# A nanobody against a DUF302 domain protein

A proline, the only one in the site considered here, lies in a helical stretch of a DUF302 domain-containing protein from Hyphomicrobiales. Around it, the site takes in helices, strands and loops. The binder was a nanobody of 114 residues, numbered sequentially along its chain and not by an antibody scheme. Every structure and binding effect described here was computed, and none was measured in a laboratory.

Target sequence: MRFALFTRTLPANVRVYINPAHVVAVDTFANYTRIHTLAAAQDSIGPMHTIGVVEGIDQVISALQHAATG

Starting nanobody: QVQLVESGGGLVQAEGSLRLSCLVSGDTFSLFFLGWYRQAPGKQREFVARINAFGVTVYADSVRGRFTISKDNSKKTLYLQMGSLQPEDTAVYYCRLLSFGSYWGQGTQVTVSS

The predicted pose of the binder on its target:
Amino acid sequence: MRFALFTRTLPANVRVYINPAHVVAVDTFANYTRIHTLAAAQDSIGPMHTIGVVEGIDQVISALQHAATG
Amino acid sequence: QVQLVESGGGLVQAEGSLRLSCLVSGDTFSLFFLGWYRQAPGKQREFVARINAFGVTVYADSVRGRFTISKDNSKKTLYLQMGSLQPEDTAVYYCRLLSFGSYWGQGTQVTVSS
């Protein structure tokens, strides 16, 4: 699988597919996990986008790592 | 505070090879986007290659198949193995770390002679 599936905190219960290639960082904030991404794949100079998800940080990192493995 | 130090540049003949290194100091190497960019005289800085925390790599079309980006988390070092070098690869090569901000190294000169 090329994408990992998570559940957003806001809007609540909205599913999101995350391309591991676009992920810059993952951290915790309050009681949820933030996934920081860049939109452009080849010359990513633009601003980062942050997506909050309900899954724990270890689960998020594992899912992204699994999706990235070929 | 994050610091990036490039090394490995120099003069090399066409069709030769060179390996660049970028030592990253700071607390969070393994969770970052890392990349190489280059700037030839009179041109804008351009993307060369990148690797993220999950090992996913992307290359500029001009270097695909000739250059390989890699990293060693235990040494906090980003690498660029450059093969089949041509004079148009002559540039200052910069290491970049992107996290919550964008950090650049000072650059290392690569000169490819005919």
């Amino acid at each position: 699988m090329r994408f990992a599936l998570f559940t957003r905190t806001l809007p609540a219960n909205v599913r999101v597919y995350i391309n591991p290639a676009h992920v810059v960082a993952v951290d915790t904030f309050a009681n949820y996990t933030r996934i920081h991404t860049l939109a452009a794949a080849q010359d990513s100079i633009g601003p980062m986008h942050t997506i909050g998800v309900v899954e724990g940080i270890d689960q998020v990192i594992s899912a992204l790592q699994h999706a990235a493995t070929g | 505070q994050v610091q990036l130090v490039e090394s490995g540049g120099g003069l090399v003949q066409a069709e030769g090879s060179l390996r660049l290194s970028c030592l990253v100091s700071g607390d969070t190497f393994s969770l970052f986007f890392l990349g190489w960019y280059r700037q030839a005289p009179g041109k804008q800085r351009e993307f060369v290659a990148r690797i993220n925390a999950f090992g996913v790599t992307v290359y500029a079309d001009s270097v695909r198949g000739r250059f390989t980006i890699s990293k060693d988390n235990s040494k906090k070092t980003l690498y660029l193995q450059m093969g089949s070098l041509q004079p148009e690869d002559t540039a200052v090569y910069y290491c970049r770390l992107l996290s919550f901000g964008s950090y650049w190294g000072q650059g290392t000169q690569v000169t490819v002679s005919s």

Each mutant was built on the best design so far, called the baseline, and compared with it. Replacements were always in the nanobody.

## CDR2

The first mutant combined R to F at position 50 with Y to W at position 59. The starting nanobody had no reliably modelled binding orientation, so neither original residue had known partners. The pair was disfavored by the calculation. The orientation stayed uncertain, leaving no contacts to explain the result.

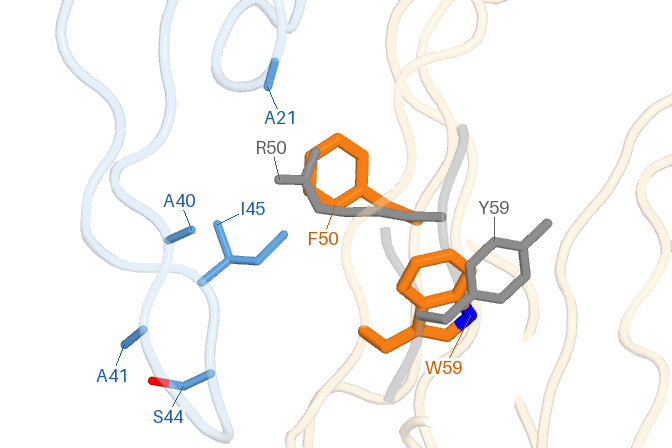
R to F at position 50 and Y to W at position 59 near target A21, A40 and I45, with old side chains gray, new ones orange and target residues blue. In every panel, a dashed line is a polar contact in that particular model; the discussion ignores those that don't recur across predictions.

Next came N to Y at position 52, where the asparagine likewise had no assignable contacts. This was predicted to be deleterious. Tyrosine is much bulkier, but without a dependable model of the complex the cause remained open.

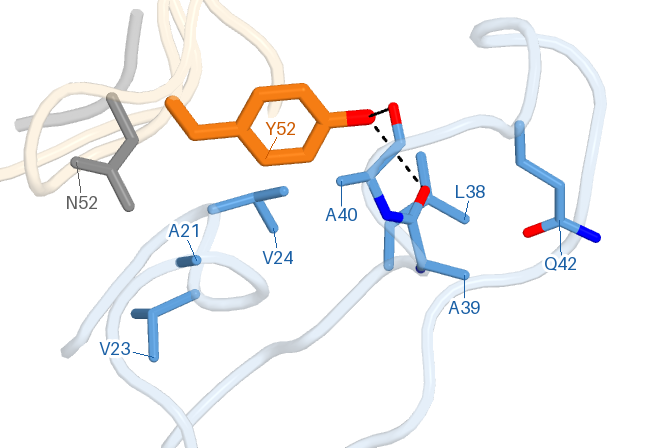
N to Y at position 52, with target A21, V23, V24 and L38.

Another mutant paired N to D at position 52 with V to E at position 56, again with the original contacts unknown. It was inferior by the score, and its placement was still unresolved. Both replacements added negative charge, and their effects could not be separated.

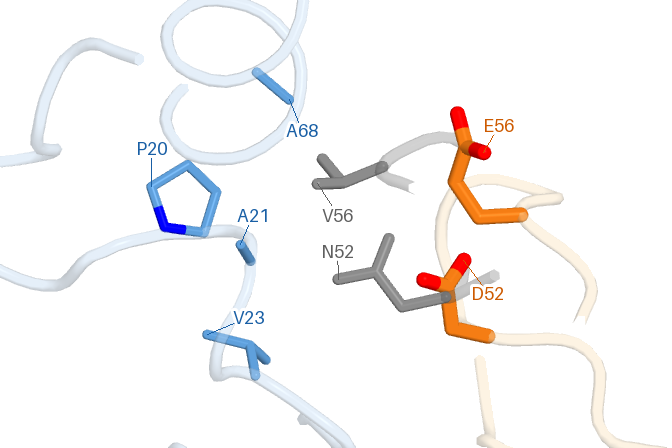
N to D at position 52 and V to E at position 56, with target P20, A21, V23 and A68.

## CDR3

F to N at position 100 exchanged an aromatic ring with no established partners for a small amide. It was predicted to be neutral. The asparagine made no consistent contact with the target, and the starting sequence remained the baseline.

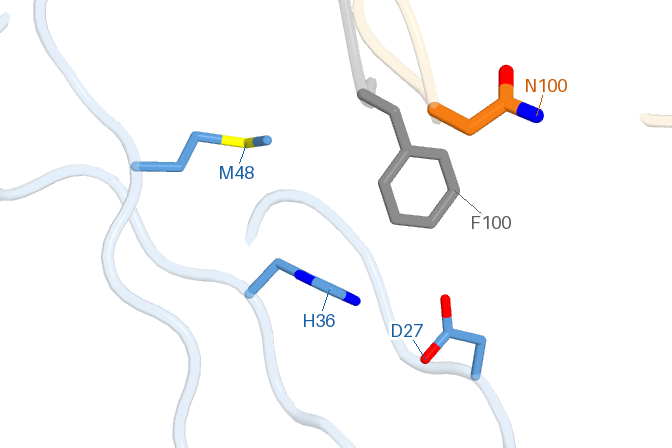
F to N at position 100, with target D27, H36 and M48.

## CDR1 and the target strand

F to T at position 33 removed another ring whose contacts were undetermined. The calculation favored this mutant, which became the baseline. Nanobody T33 packed against target V24, paired with it backbone to backbone, and made a further hydrogen bond to its main chain. Threonine suits extended backbone and carries a hydroxyl, so it probably let CDR1 settle along the target strand.

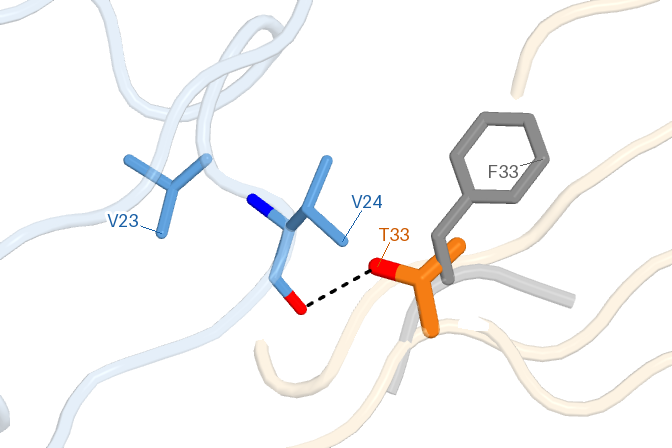
F to T at position 33, with target V23 and V24.

S to L at position 30 altered a residue with no persistent target contact. The effect was computed to be neutral, and serine stayed. The leucine found no regular partner either, while a new contact between nanobody V56 and target M1 brought no evident benefit.

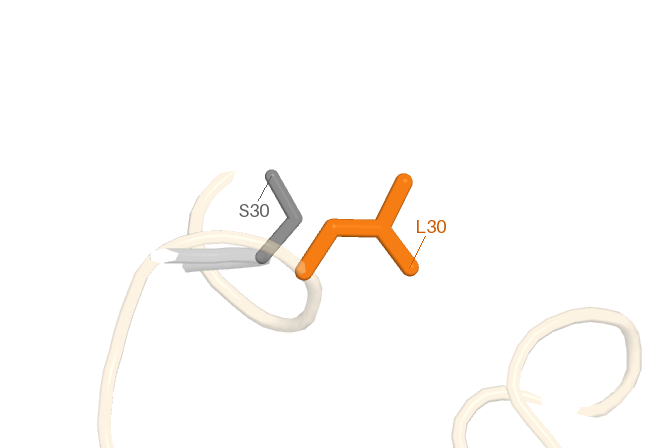
S to L at position 30, with no target residue near enough to draw.

L to V at position 31 shortened a side chain that only grazed target V24, A25, V26 and I61. The score was essentially unchanged, so leucine remained. Valine brushed just V24 and A25 of the target, suggesting that neither residue contributed much in this setting.

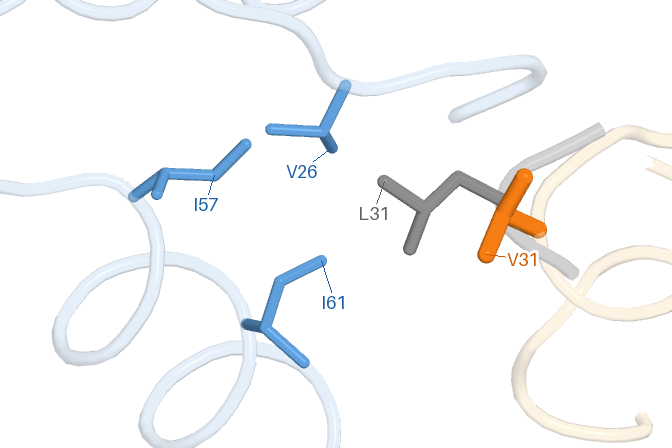
L to V at position 31, with target V26, I57 and I61.

T to S at position 28 took a methyl group from a residue that did not regularly reach the target. This was predicted to leave binding about the same and was not adopted. Serine also lacked a stable contact, as might be expected outside the interface.

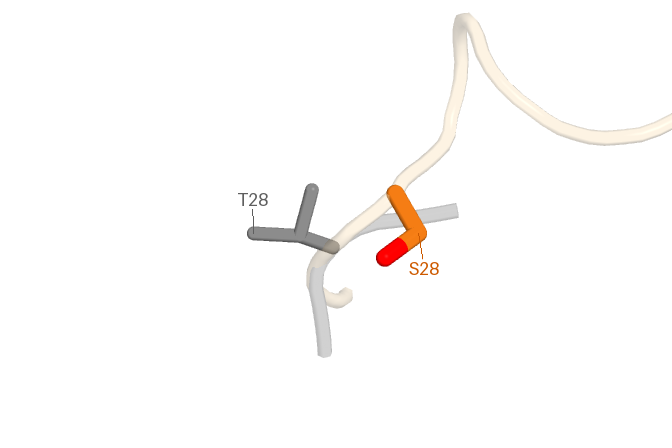
T to S at position 28, with no target residue within drawing range.

L to W at position 31 was then combined with F to W at position 32. The leucine had lightly touched the target strand and I61, and the phenylalanine had rested on target A25. The calculation showed no real preference, and the baseline stood. Nanobody W31 lay against target I61 and W32 against A25, so the larger rings apparently reached little new surface.

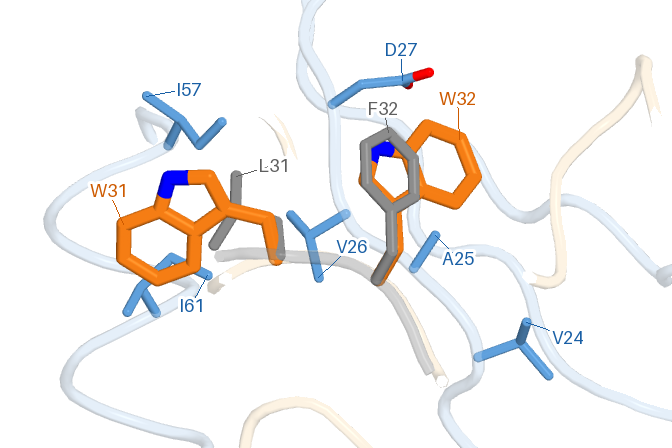
L to W at position 31 and F to W at position 32, with target A25, V26 and I61.

## CDR2 and the target's helices and loops

N to Y at position 52 was tried again, now with T33 in the nanobody. Here the asparagine hydrogen-bonded to the backbone of target P20 and V23. The replacement was predicted to weaken binding greatly, and the complex lost its well-defined arrangement. A compact amide can bond to neighboring backbone groups in a tight space, which a long phenolic side chain probably could not do.

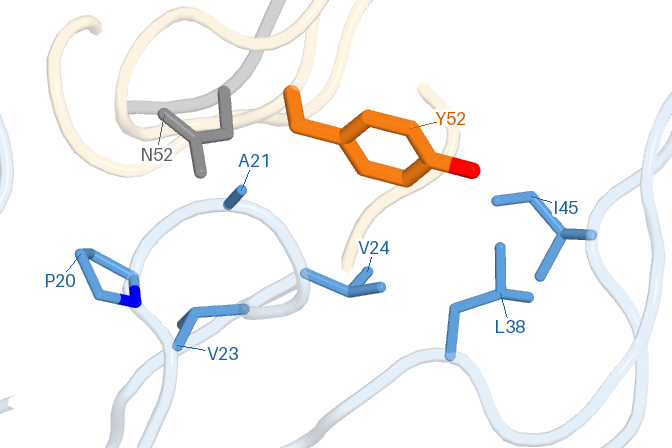
N to Y at position 52, with target P20, A21, V23 and V24.

F to V at position 54 removed a ring that lay against target V23, I61, L64 and Q65. This was computed to be unfavorable. The mutant could not be placed with confidence, and valine was probably too small to cover that largely nonpolar patch.

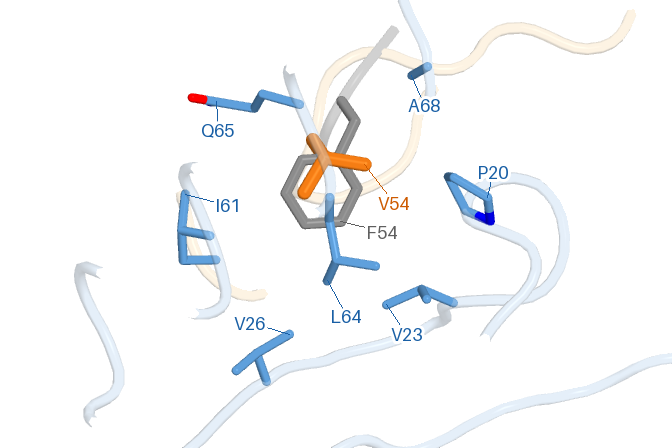
F to V at position 54, with target V23, I61, L64 and Q65.

R to L at position 50 replaced an arginine that hydrogen-bonded to the backbone of target Q42. The calculation disfavored it, and again no reliable orientation emerged. Leucine has no side-chain donor to offer this loop. Neither had the phenylalanine tried earlier, although that mutant carried a second replacement.

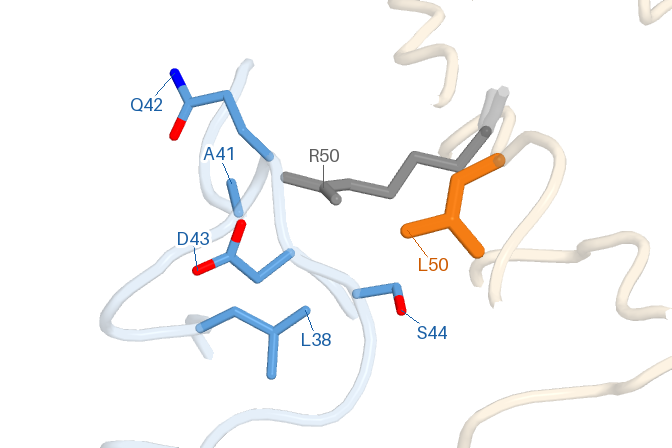
R to L at position 50, with target L38, Q42, D43 and S44.

V to F at position 56 enlarged a residue that packed against target A21. It was predicted to strengthen binding and was carried forward. The ring covered target P20, A21 and A68, although nanobody F54 gave up its contact with target I61. Proline and alanine present low, nonpolar surfaces, which a flat ring probably spanned better than valine.

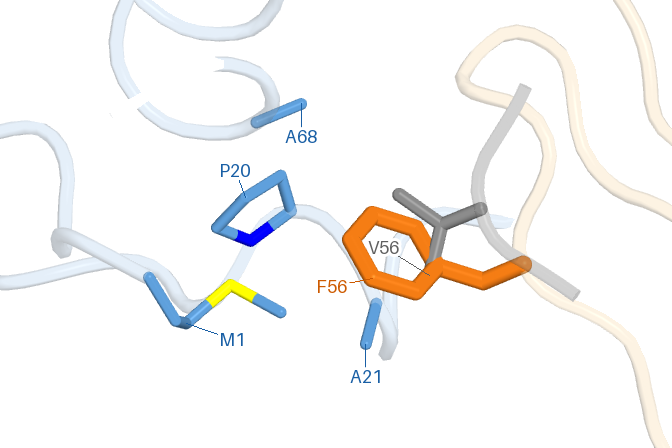
V to F at position 56, with target P20, A21 and A68.

## CDR1 beside target V24 and V26

With nanobody T33 and F56 in place, T to L at position 33 exchanged the residue that packed on target V24 and hydrogen-bonded to it. The mutant was inferior by the score. Leucine preserved the packing but none of the hydrogen bonding, suggesting that nonpolar contact alone was insufficient.

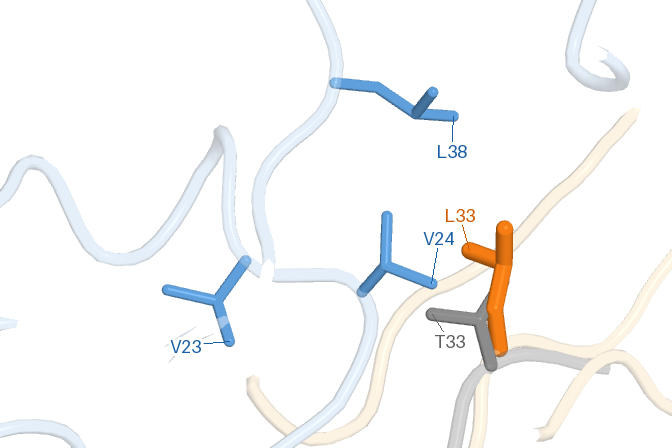
T to L at position 33, with target V23, V24 and L38.

L to V at position 31 was revisited on this baseline, where the leucine rested on target I61. This time it was predicted to be beneficial, and the mutant became the baseline. Valine contacted target A25, V26 and I61 and formed a backbone-to-backbone hydrogen bond with V26. Its short, branched side chain may have let the two chains draw closer. The earlier, neutral attempt lacked nanobody F56, so the benefit seemed to depend on how the rest of the binder sat.

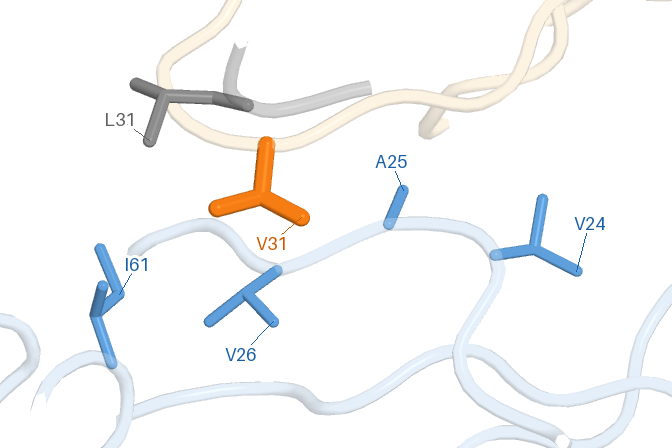
L to V at position 31, with target A25, V26 and I61.

V to I at position 31 added one carbon to the residue that met target A25, V26 and I61 and paired with the V26 backbone. The result was computed to be unfavorable. Isoleucine still packed on target V26 and I61, but the A25 contact and the hydrogen bond disappeared. Leucine and tryptophan had also lacked that bond, so larger side chains plausibly held the backbones apart.

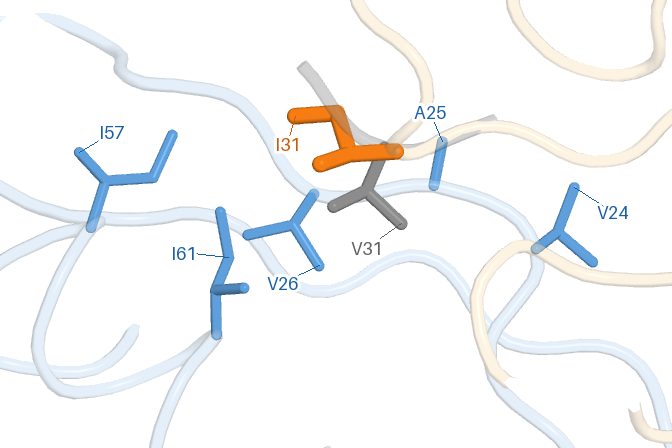
V to I at position 31, with target A25, V26, I57 and I61.

T to V at position 33 put a methyl in place of the hydroxyl on the residue bonded to target V24. It was strongly disfavored by the calculation. Valine packed on V24 without hydrogen bonding. Nanobody V31 also lost its packing on target A25 and V26 and its backbone bond, while nanobody F32 moved onto A25. Because valine and threonine are so alike in shape, the hydroxyl was probably what held this stretch in register.

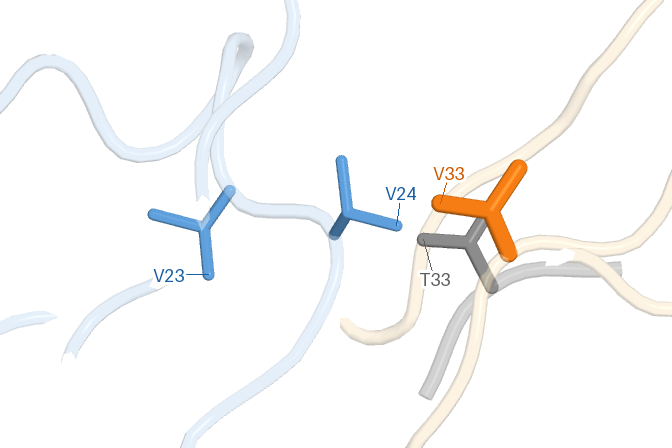
T to V at position 33, with target V23 and V24.

T to R at position 33 placed a long, charged side chain at the same contact with target V24. This was predicted to be highly deleterious. Arginine kept the packing and backbone pairing with V24, but traded the side-chain bond there for one to the backbone of target S44. Nanobody S99 gained a hydrogen bond to the target V24 backbone, and nanobody F32 and F100 met target A25. However, nanobody V31 again lost its hold on target A25 and V26. The new contacts apparently could not make up for the arrangement that threonine supported.

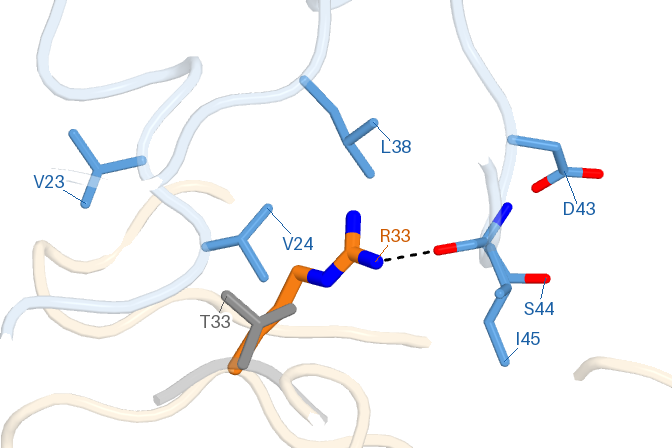
T to R at position 33, with target V24, L38 and S44.

## The CDR1 and CDR3 margins

S to L at position 30 was combined with F to N at position 100. The serine had skimmed target V26, I57 and I61, and the phenylalanine had lain against target R34. This mutant was superior by the score, and both replacements were kept. Nanobody L30 packed on target I61, while N100 made only glancing contact with target A25, D27, R34, H36 and M48. Leucine may have added nonpolar contact, and asparagine may have suited its partly polar surroundings. Each had been neutral alone on an earlier baseline, so neither could be credited separately.

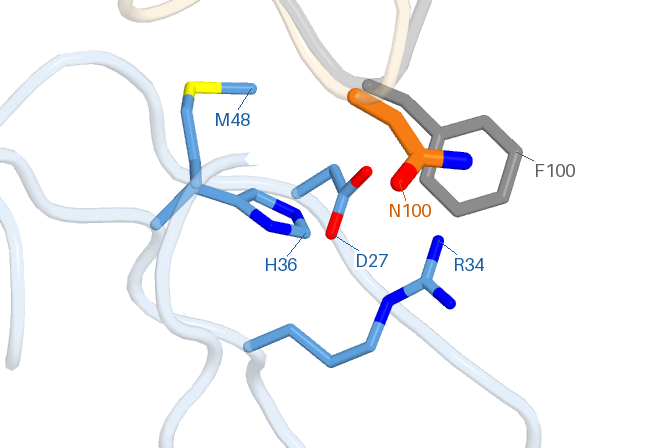
S to L at position 30 and F to N at position 100, with target D27, R34, H36 and M48.

## The whole interface

That mutant was the best design overall. It differed from the start at nanobody L30, V31, T33, F56 and N100, was far superior by the score, and had a confidently predicted interface.

Final nanobody: QVQLVESGGGLVQAEGSLRLSCLVSGDTFLVFTLGWYRQAPGKQREFVARINAFGFTVYADSVRGRFTISKDNSKKTLYLQMGSLQPEDTAVYYCRLLSNGSYWGQGTQVTVSS

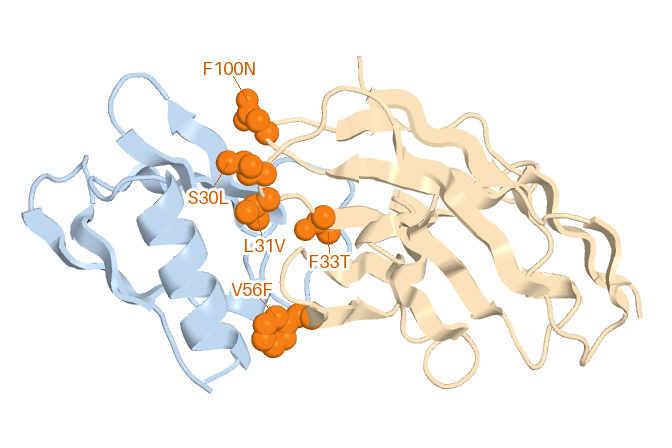
The final complex, with the target pale blue, the nanobody pale orange and the side chains that differ from the start as orange spheres.

## What this target wants

The predictions favored backbone pairing along the target strand from V24 to V26. This called for threonine at nanobody position 33, with its small size and hydroxyl, and compact valine at position 31. Beside them, leucine at position 30 met target I61, though it was favored only in company with asparagine at position 100.

On the helical surfaces, the predictions favored aromatic rings, with nanobody F54 against target V23, L64, Q65 and A68, and F56 over target P20, A21 and A68. Exposed target backbone was best served by polar side chains: nanobody N52 for target P20 and V23, and nanobody R50 for target A39 and Q42.

Other modelled contacts went untested. Nanobody Y37, R45 and R96 gathered around target I45, while nanobody F47, V58 and L98 met target D43, A40 and V24, respectively.

The predictions argued against removing the hydroxyl at nanobody position 33, enlarging the valine at 31, putting a bulky ring at 52, making 50 nonpolar, or shrinking the rings at 54 and 56. They favored a binder that satisfied the target's backbone with well-placed hydrogen bonds and reserved its bulk for the nonpolar helical surfaces.